# Substitutions in a nanobody facing a putative quinol monooxygenase

A glutamate sits on a helix of the target, its acidic side chain next to a leucine and close to a methionine and a lysine. The target is a putative quinol monooxygenase from Marinifilaceae, possibly a single domain of it, and the binder is a nanobody.

Target sequence: MKDQKISIVARILVREGEADTVKAELLKLADLSKSDKGCINYDLHQDKENSNLFFVYENWKNPDALQKHVESTHFTEYMKATELATEEFVVNKMIHIA

Starting nanobody: QVQLVESGGGLVQAGGSLRLSCAASGSIDFRQIMGWYRQAPGKERELVAAINSDGKTLYADSVKGRFTISRDNAKNTVYLQMNSLKPEDTAVYYCNFMPYRLTSGLVYQENYWGKGTPVTVSS

Co-folded model of the target and the binder:
Amino acid sequence: MKDQKISIVARILVREGEADTVKAELLKLADLSKSDKGCINYDLHQDKENSNLFFVYENWKNPDALQKHVESTHFTEYMKATELATEEFVVNKMIHIA
Amino acid sequence: QVQLVESGGGLVQAGGSLRLSCAASGSIDFRQIMGWYRQAPGKERELVAAINSDGKTLYADSVKGRFTISRDNAKNTVYLQMNSLKPEDTAVYYCNFMPYRLTSGLVYQENYWGKGTPVTVSS
Repeated sequence: MKDQKISIVARILVREGEADTVKAELLKLADLSKSDKGCINYDLHQDKENSNLFFVYENWKNPDALQKHVESTHFTEYMKATELATEEFVVNKMIHIA
Repeated sequence: QVQLVESGGGLVQAGGSLRLSCAASGSIDFRQIMGWYRQAPGKERELVAAINSDGKTLYADSVKGRFTISRDNAKNTVYLQMNSLKPEDTAVYYCNFMPYRLTSGLVYQENYWGKGTPVTVSS
């Protein structure tokens, strides 16, 4: 049976002129996501060279915890608020190997 | 998989109007953002307008108040009503569909582009 920890790197590229708006929404999402059941960490980063580029590094206890996160009201509200302002939203699911 | 067919471009005098349409065929996911981009000779492709499945819109500053994006979800078709056209609106206009997949922790974004429809605005 076992639930395997899931590591996530999400890459979010924002349209020119929209970085401050999306950053505000990402900060709200990160705050709420840290309290989701099974969330180990939820660390929001902005690229030093490209202010329109954000990364989120996340660890989740198991796949079910991640599924409930993406079905949450705060996640779906984030998506509605920012999807027109977002050029790329790419999620890498990862296994820790070293 | 998804094929986009643009129509409605052409030659028009400054101050005139054109209506572009773009229909998608093939399999479209449960959620999509539709948009129009344009590229003038020697310039980079730029966003003109975008619309999400809920009808929220985003416009480039250069077209606000003159252009209106709309969609018909039953036909998977996006429209661009272009009024008060200016010579600087001359470009090839491309439609773009960005379906999202919201599944078990994976958001996957694919971009589909039309071949473009030329618009020429004469002075």

Every structure here is computed, and each reported effect rests on a model's assessment of the interface rather than on measurement. Numbering is sequential along each chain and follows no antibody scheme.

The glutamate is target E83. At the start, it forms a salt bridge with nanobody R31 and a hydrogen bond with N52, while I33 and N52 rest against both it and target L84. Framework residues Y37 and L47 meet target R15, and the CDR3 loop reaches target strand residues F89, V91 and K93. Each step makes substitutions in the nanobody and is compared with the baseline, the best design so far.

## K to R at position 56, S to G at position 104

With R56 and G104, predicted affinity is essentially unchanged, and the baseline stays. In CDR2, arginine keeps lysine's charge and likewise only grazes target K80 and L84. In CDR3, glycine loses the backbone hydrogen bond to target K93, although nanobody L106 now leans on that lysine.

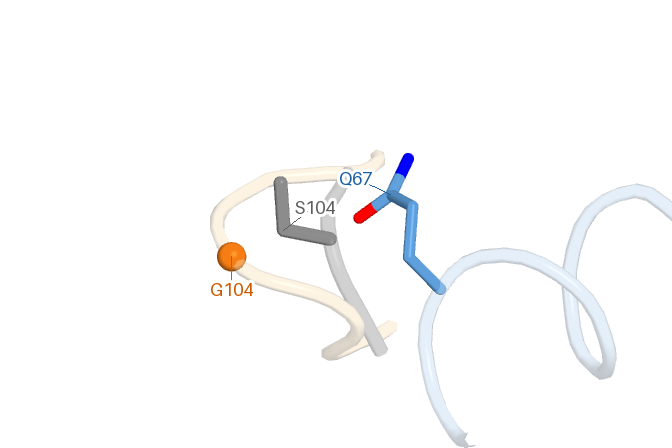
S to G at position 104 near target Q67, with the old side chain gray, the new one orange and target residues blue. These views use one predicted model apiece and draw its polar contacts as dashes; the description keeps to bonds found in a majority of the models.

## I to Y at position 33, L to Y at position 106

The two tyrosines rank lower and are dropped. They replace aliphatic side chains that lie against target E83 and L84 (I33, in CDR1) and V91 (L106). Either ring may be too bulky, but the model finds no reliable pose to show it.

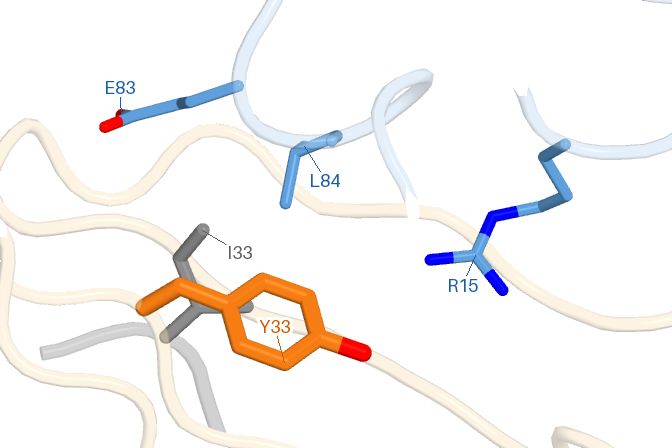
I to Y at position 33, with target R15, E83 and L84.

## I to V at position 33, L to Y at position 58

V33 and Y58 leave computed binding about level, so neither is kept. One shortens a side chain and the other enlarges one, both beside target L84. The pose is too uncertain to say what either touches.

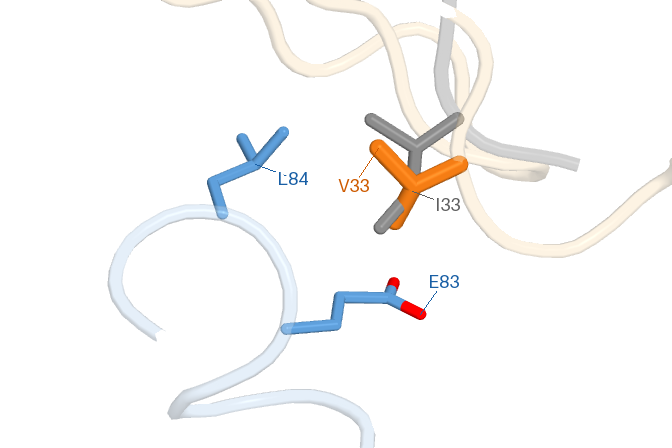
I to V at position 33, with target E83 and L84.

## A to V at position 50, L to D at position 102

The modelled interaction gets stronger with V50 and D102, which both enter the baseline. In CDR2, alanine hardly reaches target L84, whereas valine presses on L84 and R15, plausibly filling a gap. In CDR3, aspartate gives up leucine's faint touch on target F75 and finds no stable partner. Nanobody D54 also gains a salt bridge to target K80.

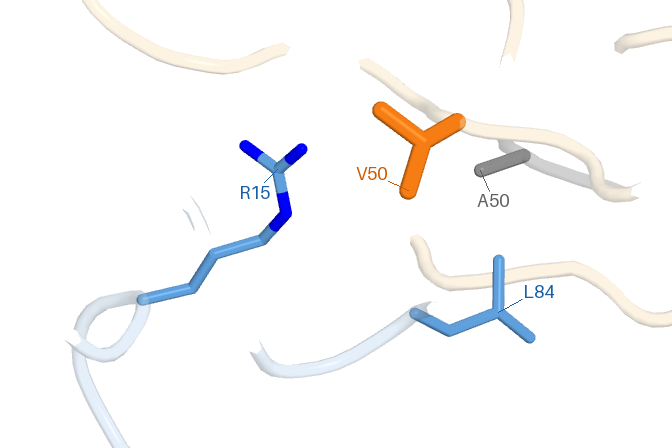
A to V at position 50, with target R15 and L84.

## V to A at position 50, L to Y at position 58

Combining A50 with Y58 lowers predicted affinity, and the baseline holds. The change removes the valine lying on target R15 and L84 and the leucine lying on E18 and L84. Lost packing is a reasonable guess, though no dependable pose emerges.

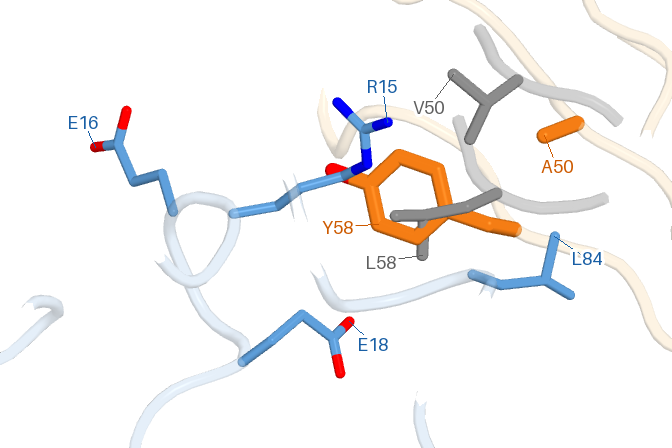
V to A at position 50 and L to Y at position 58, with target R15, E16, E18 and L84.

## N to R at position 52, V to W at position 107

Computed binding goes down sharply with R52 and W107, and both are discarded. Asparagine in CDR2 hydrogen-bonds to target E83 and fits against L84, while valine in CDR3 only skims F89 and V91. Arginine could in principle pair with E83, but both replacements need much more room. Without a trustworthy pose, crowding remains conjecture.

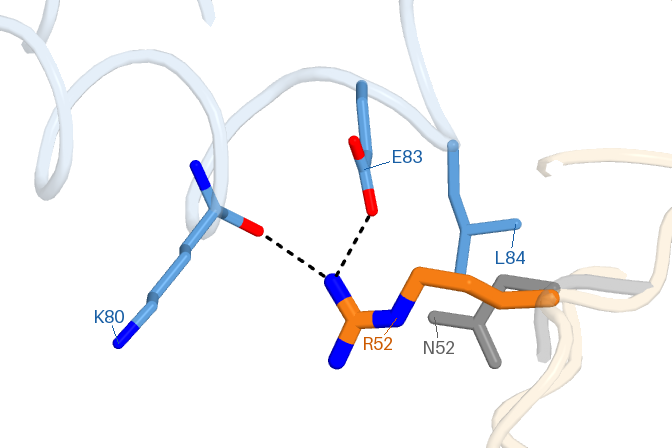
N to R at position 52, with target K80, E83 and L84.

## I to N at position 33, V to I at position 107

The design carrying N33 and I107 ranks lower and is set aside, again with its pose unresolved. Asparagine puts a polar amide where isoleucine covers target E83 and L84, which may suit the leucine poorly. The modest enlargement at 107 cannot be judged separately.

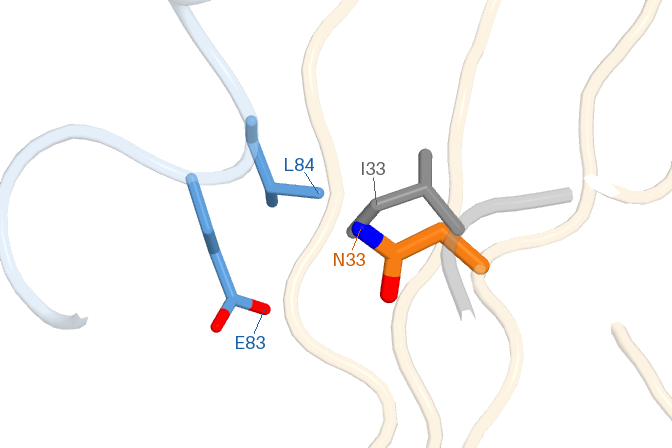
I to N at position 33, with target E83 and L84.

## I to V at position 33, M to K at position 98

Predicted affinity is higher with V33 and K98, and this design becomes the baseline. Valine preserves the packing on target E83 and L84. In CDR3, methionine merely brushes target R15, T86 and E87, but lysine forms a salt bridge with E87, which may outweigh its nearness to the positive R15. Nanobody Y37 gains a hydrogen bond to E87, and Y100 settles on target F89.

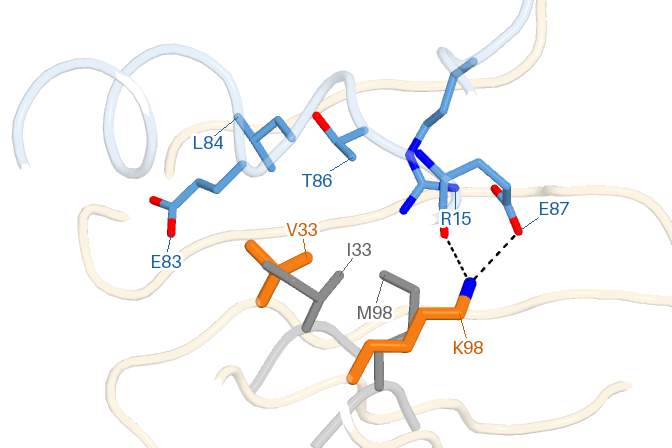
I to V at position 33 and M to K at position 98, with target R15, E83, L84, T86 and E87.

## V to Y at position 33, Q to V at position 109

Y33 and V109 make the modelled interaction much weaker and are not retained. In the baseline, Q109 of CDR3 lies on target F89 and hydrogen-bonds to its backbone, which a valine side chain cannot do. Tyrosine at 33 may also crowd target E83 and L84. The uncertain pose leaves both explanations open.

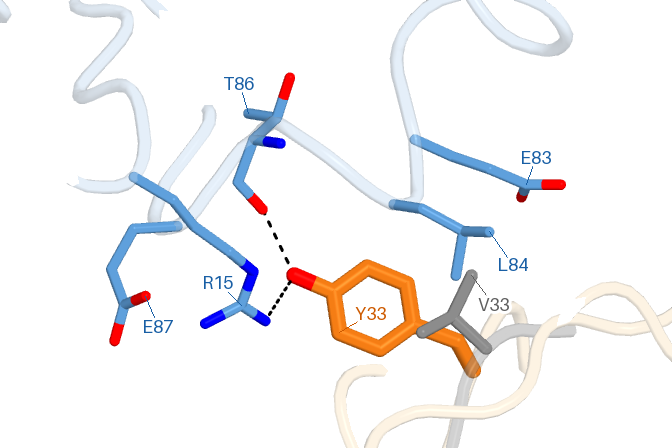
V to Y at position 33, with target R15, E83, L84, T86 and E87.

## L to Y at position 58, D to L at position 102

Computed binding goes up with Y58 and L102, and both are carried forward. Position 58 trades leucine's contact with target E18 for a ring against R15, a favorable kind of partner for arginine. The restored L102 packs on target V70, which aspartate scarcely reaches. Nanobody R31 also draws against target K80 and E83, while the D54 salt bridge disappears. Earlier designs with Y58 bring no gain, so its value may depend on the accompanying residues.

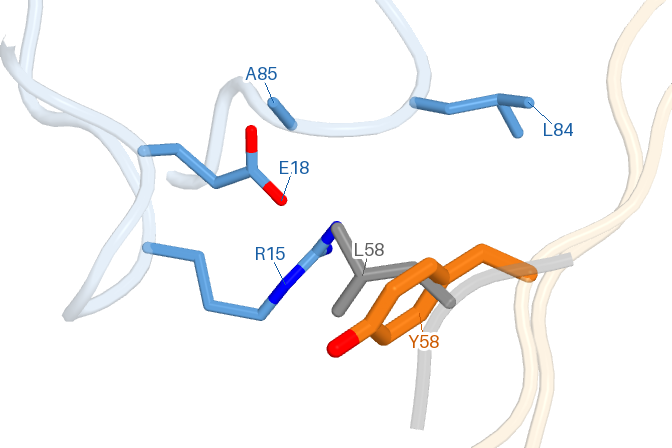
L to Y at position 58, with target R15, E18, L84 and A85.

## Y to F at position 58, Y to S at position 100

This variant, with F58 and S100, ranks far lower and is rejected. Phenylalanine still lies on target R15. Serine, however, only just reaches M79, where the CDR3 tyrosine spans target M79, E83 and F89, and nanobody R31 loses its salt bridge to E83. The missing ring at 100 is the likelier cause.

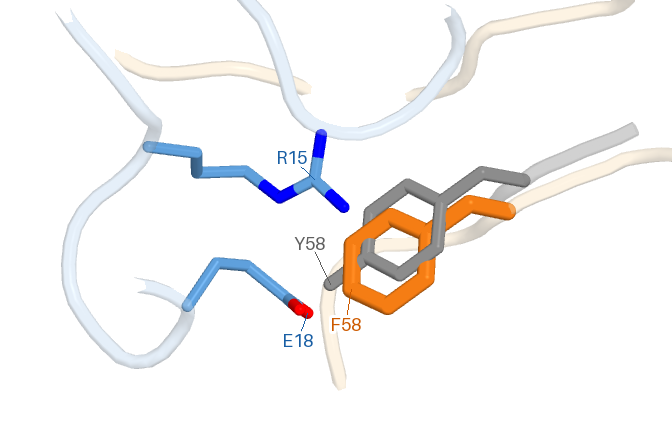
Y to F at position 58, with target R15 and E18.

## F to L at position 30, V to I at position 33

With L30 and I33 in CDR1, predicted affinity is much lower, so the baseline stands. Isoleucine touches target E83 just as valine does. Leucine makes no lasting contact, whereas phenylalanine rests on target F75 and M79, suggesting that this nonpolar patch needs the ring's reach.

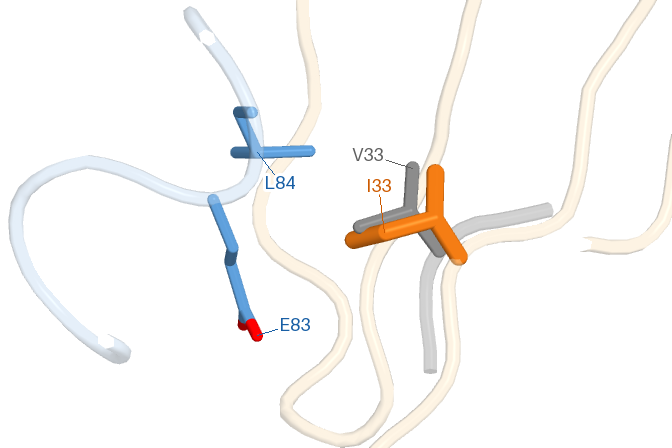
V to I at position 33, with target E83 and L84.

## L to A at position 102, S to N at position 104

A102 and N104 rank about even with the baseline and are not adopted. Alanine loses the packing on target V70, while N104 makes a backbone hydrogen bond to target K93, which serine here only grazes. The effects may cancel, or both may be small.

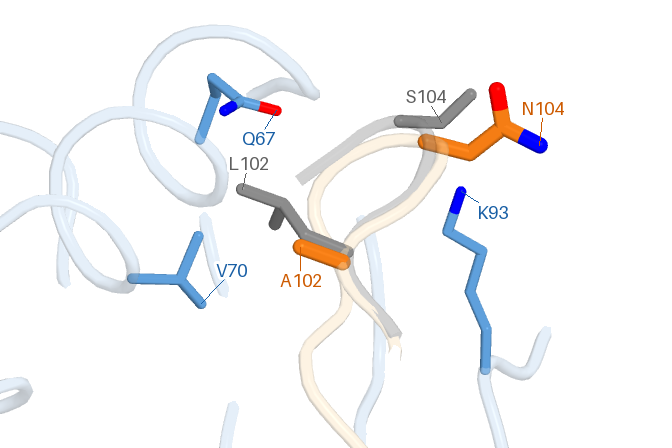
L to A at position 102 and S to N at position 104, with target Q67, V70 and K93.

## Y to W at position 100, L to I at position 106

W100 and I106 strengthen the modelled interaction and join the baseline. Tryptophan keeps the contacts with target M79, E83 and F89 and adds a hydrogen bond to E83. Its broad ring and NH donor seem well suited to an acid among nonpolar neighbors. Isoleucine covers target V91 and K93 as leucine does, so the contacts point toward tryptophan without isolating it. Nanobody Q109 loses some of its contacts.

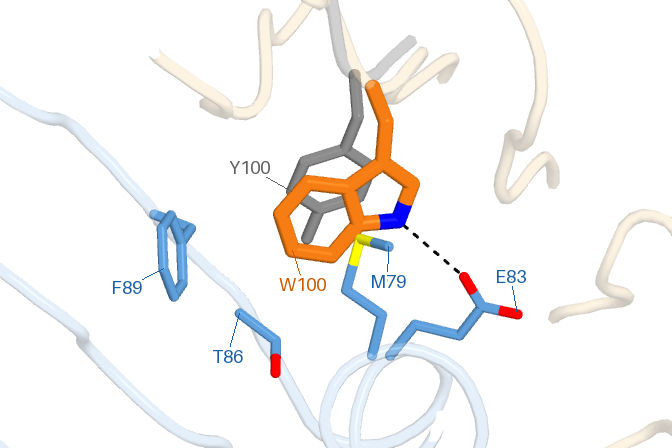
Y to W at position 100, with target M79, E83, T86 and F89.

## K to R at position 98, R to P at position 101

Computed binding falls steeply with R98 and P101, and neither is kept. Arginine hydrogen-bonds to the backbone of target T86 but loses the E87 salt bridge. Proline packs on target M79, F89 and V91, where R101 has no regular partner. Yet the pose shifts, and nanobody F30 and R31 lose contact with target M79 and K80, perhaps because proline reshapes CDR3.

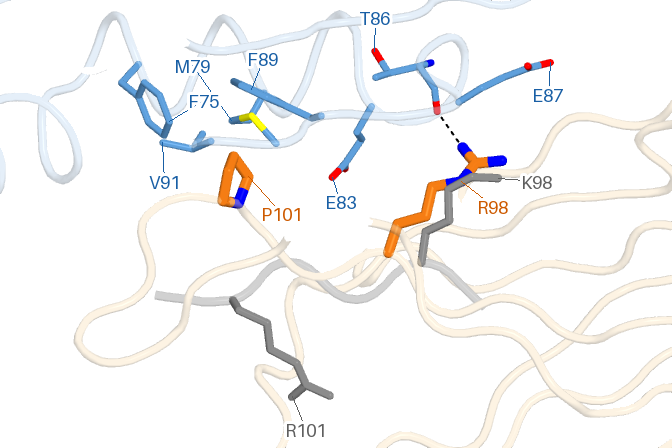
K to R at position 98 and R to P at position 101, with target F75, M79, E83, T86, E87, F89 and V91.

## F to R at position 30, R to Y at position 31

Placing R30 and Y31 in CDR1 ranks far lower, leaving the baseline intact. Arginine fails to replace the ring on target M79, and tyrosine moves to T76, giving up the E83 salt bridge. Nanobody W100 also loses its hold on E83. The aromatic and positive groups apparently cannot trade places.

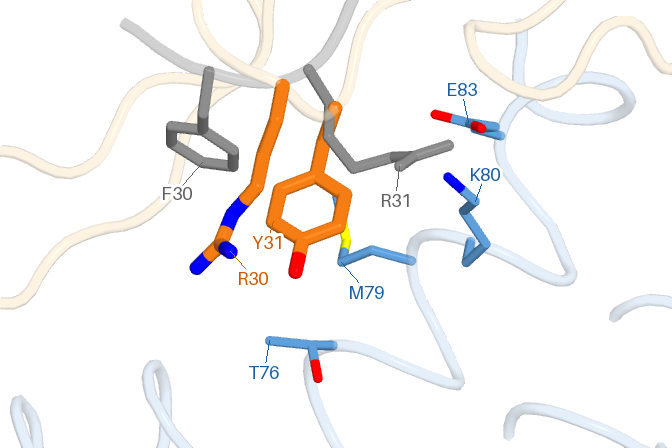
F to R at position 30 and R to Y at position 31, with target T76, M79, K80 and E83.

## F to I at position 30, R to G at position 31

Predicted affinity is lower with I30 and G31, which are also dropped. Neither holds a steady contact, so the packing on target M79 and K80 and the salt bridge to E83 all go. The smaller residues probably lack the reach.

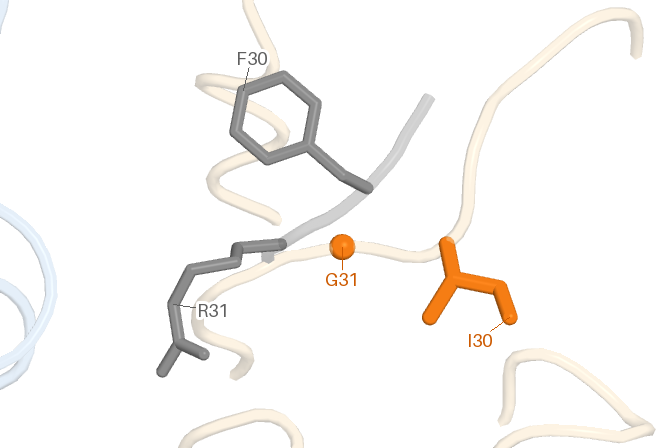
F to I at position 30 and R to G at position 31, with the old binder laid onto the new pose and no target residue close enough to draw.

## K to R at position 98, N to D at position 111

The modelled interaction gets weaker with R98 and D111, and the baseline remains. This time arginine keeps the salt bridge to target E87 and bonds to its backbone. Aspartate loses asparagine's light touch on E87, possibly through charge repulsion. Nanobody F30 and R31 again slip off target M79 and K80, hinting that R98 disturbs the fit, though it is never tried alone.

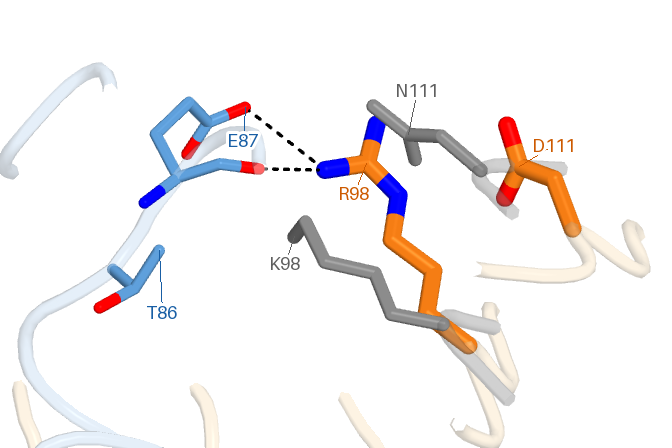
K to R at position 98 and N to D at position 111, with target T86 and E87.

## The resulting design

The best design is the one that introduces W100 and I106, and it also carries V33, V50, Y58 and K98. It ranks far higher than the starting nanobody, and its interface is predicted with confidence.

Final nanobody: QVQLVESGGGLVQAGGSLRLSCAASGSIDFRQVMGWYRQAPGKERELVAVINSDGKTYYADSVKGRFTISRDNAKNTVYLQMNSLKPEDTAVYYCNFKPWRLTSGIVYQENYWGKGTPVTVSS

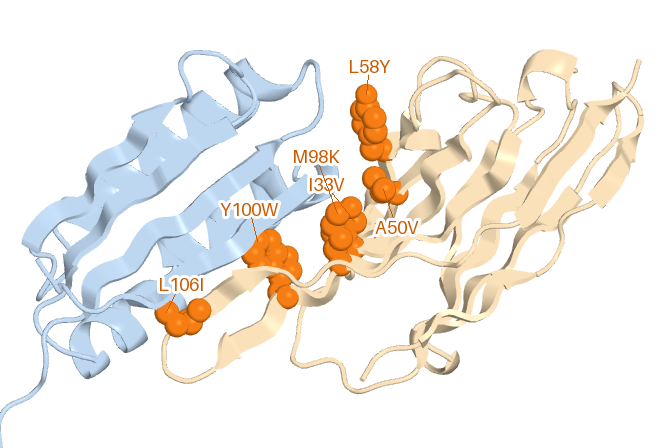
The whole final complex, with the target pale blue, the binder pale orange and side chains that differ from the start as orange spheres.

## What the target wants from a binder

The predictions favor surrounding target E83 with complementary nanobody groups: a positive R31, a small hydrogen-bonding N52, a compact aliphatic residue at 33, and a large aromatic at 100, preferably tryptophan, that also covers target M79 and F89. Phenylalanine at 30 adds packing on M79.

Nearby, they favor valine at 50 against target L84, tyrosine at 58 against R15, and lysine at 98 paired with E87. Further along CDR3, nonpolar I106, V107 and Y108 lie on target V91, K93, V70 and F75, while Q109 joins F89 backbone to backbone.

Because substitutions come in pairs, the cautions are provisional. The predictions disfavor designs that lose F30, R31 or Q109, put tyrosine or asparagine at 33, shrink the residue at 100, or place arginine at 52 or 98 or proline at 101.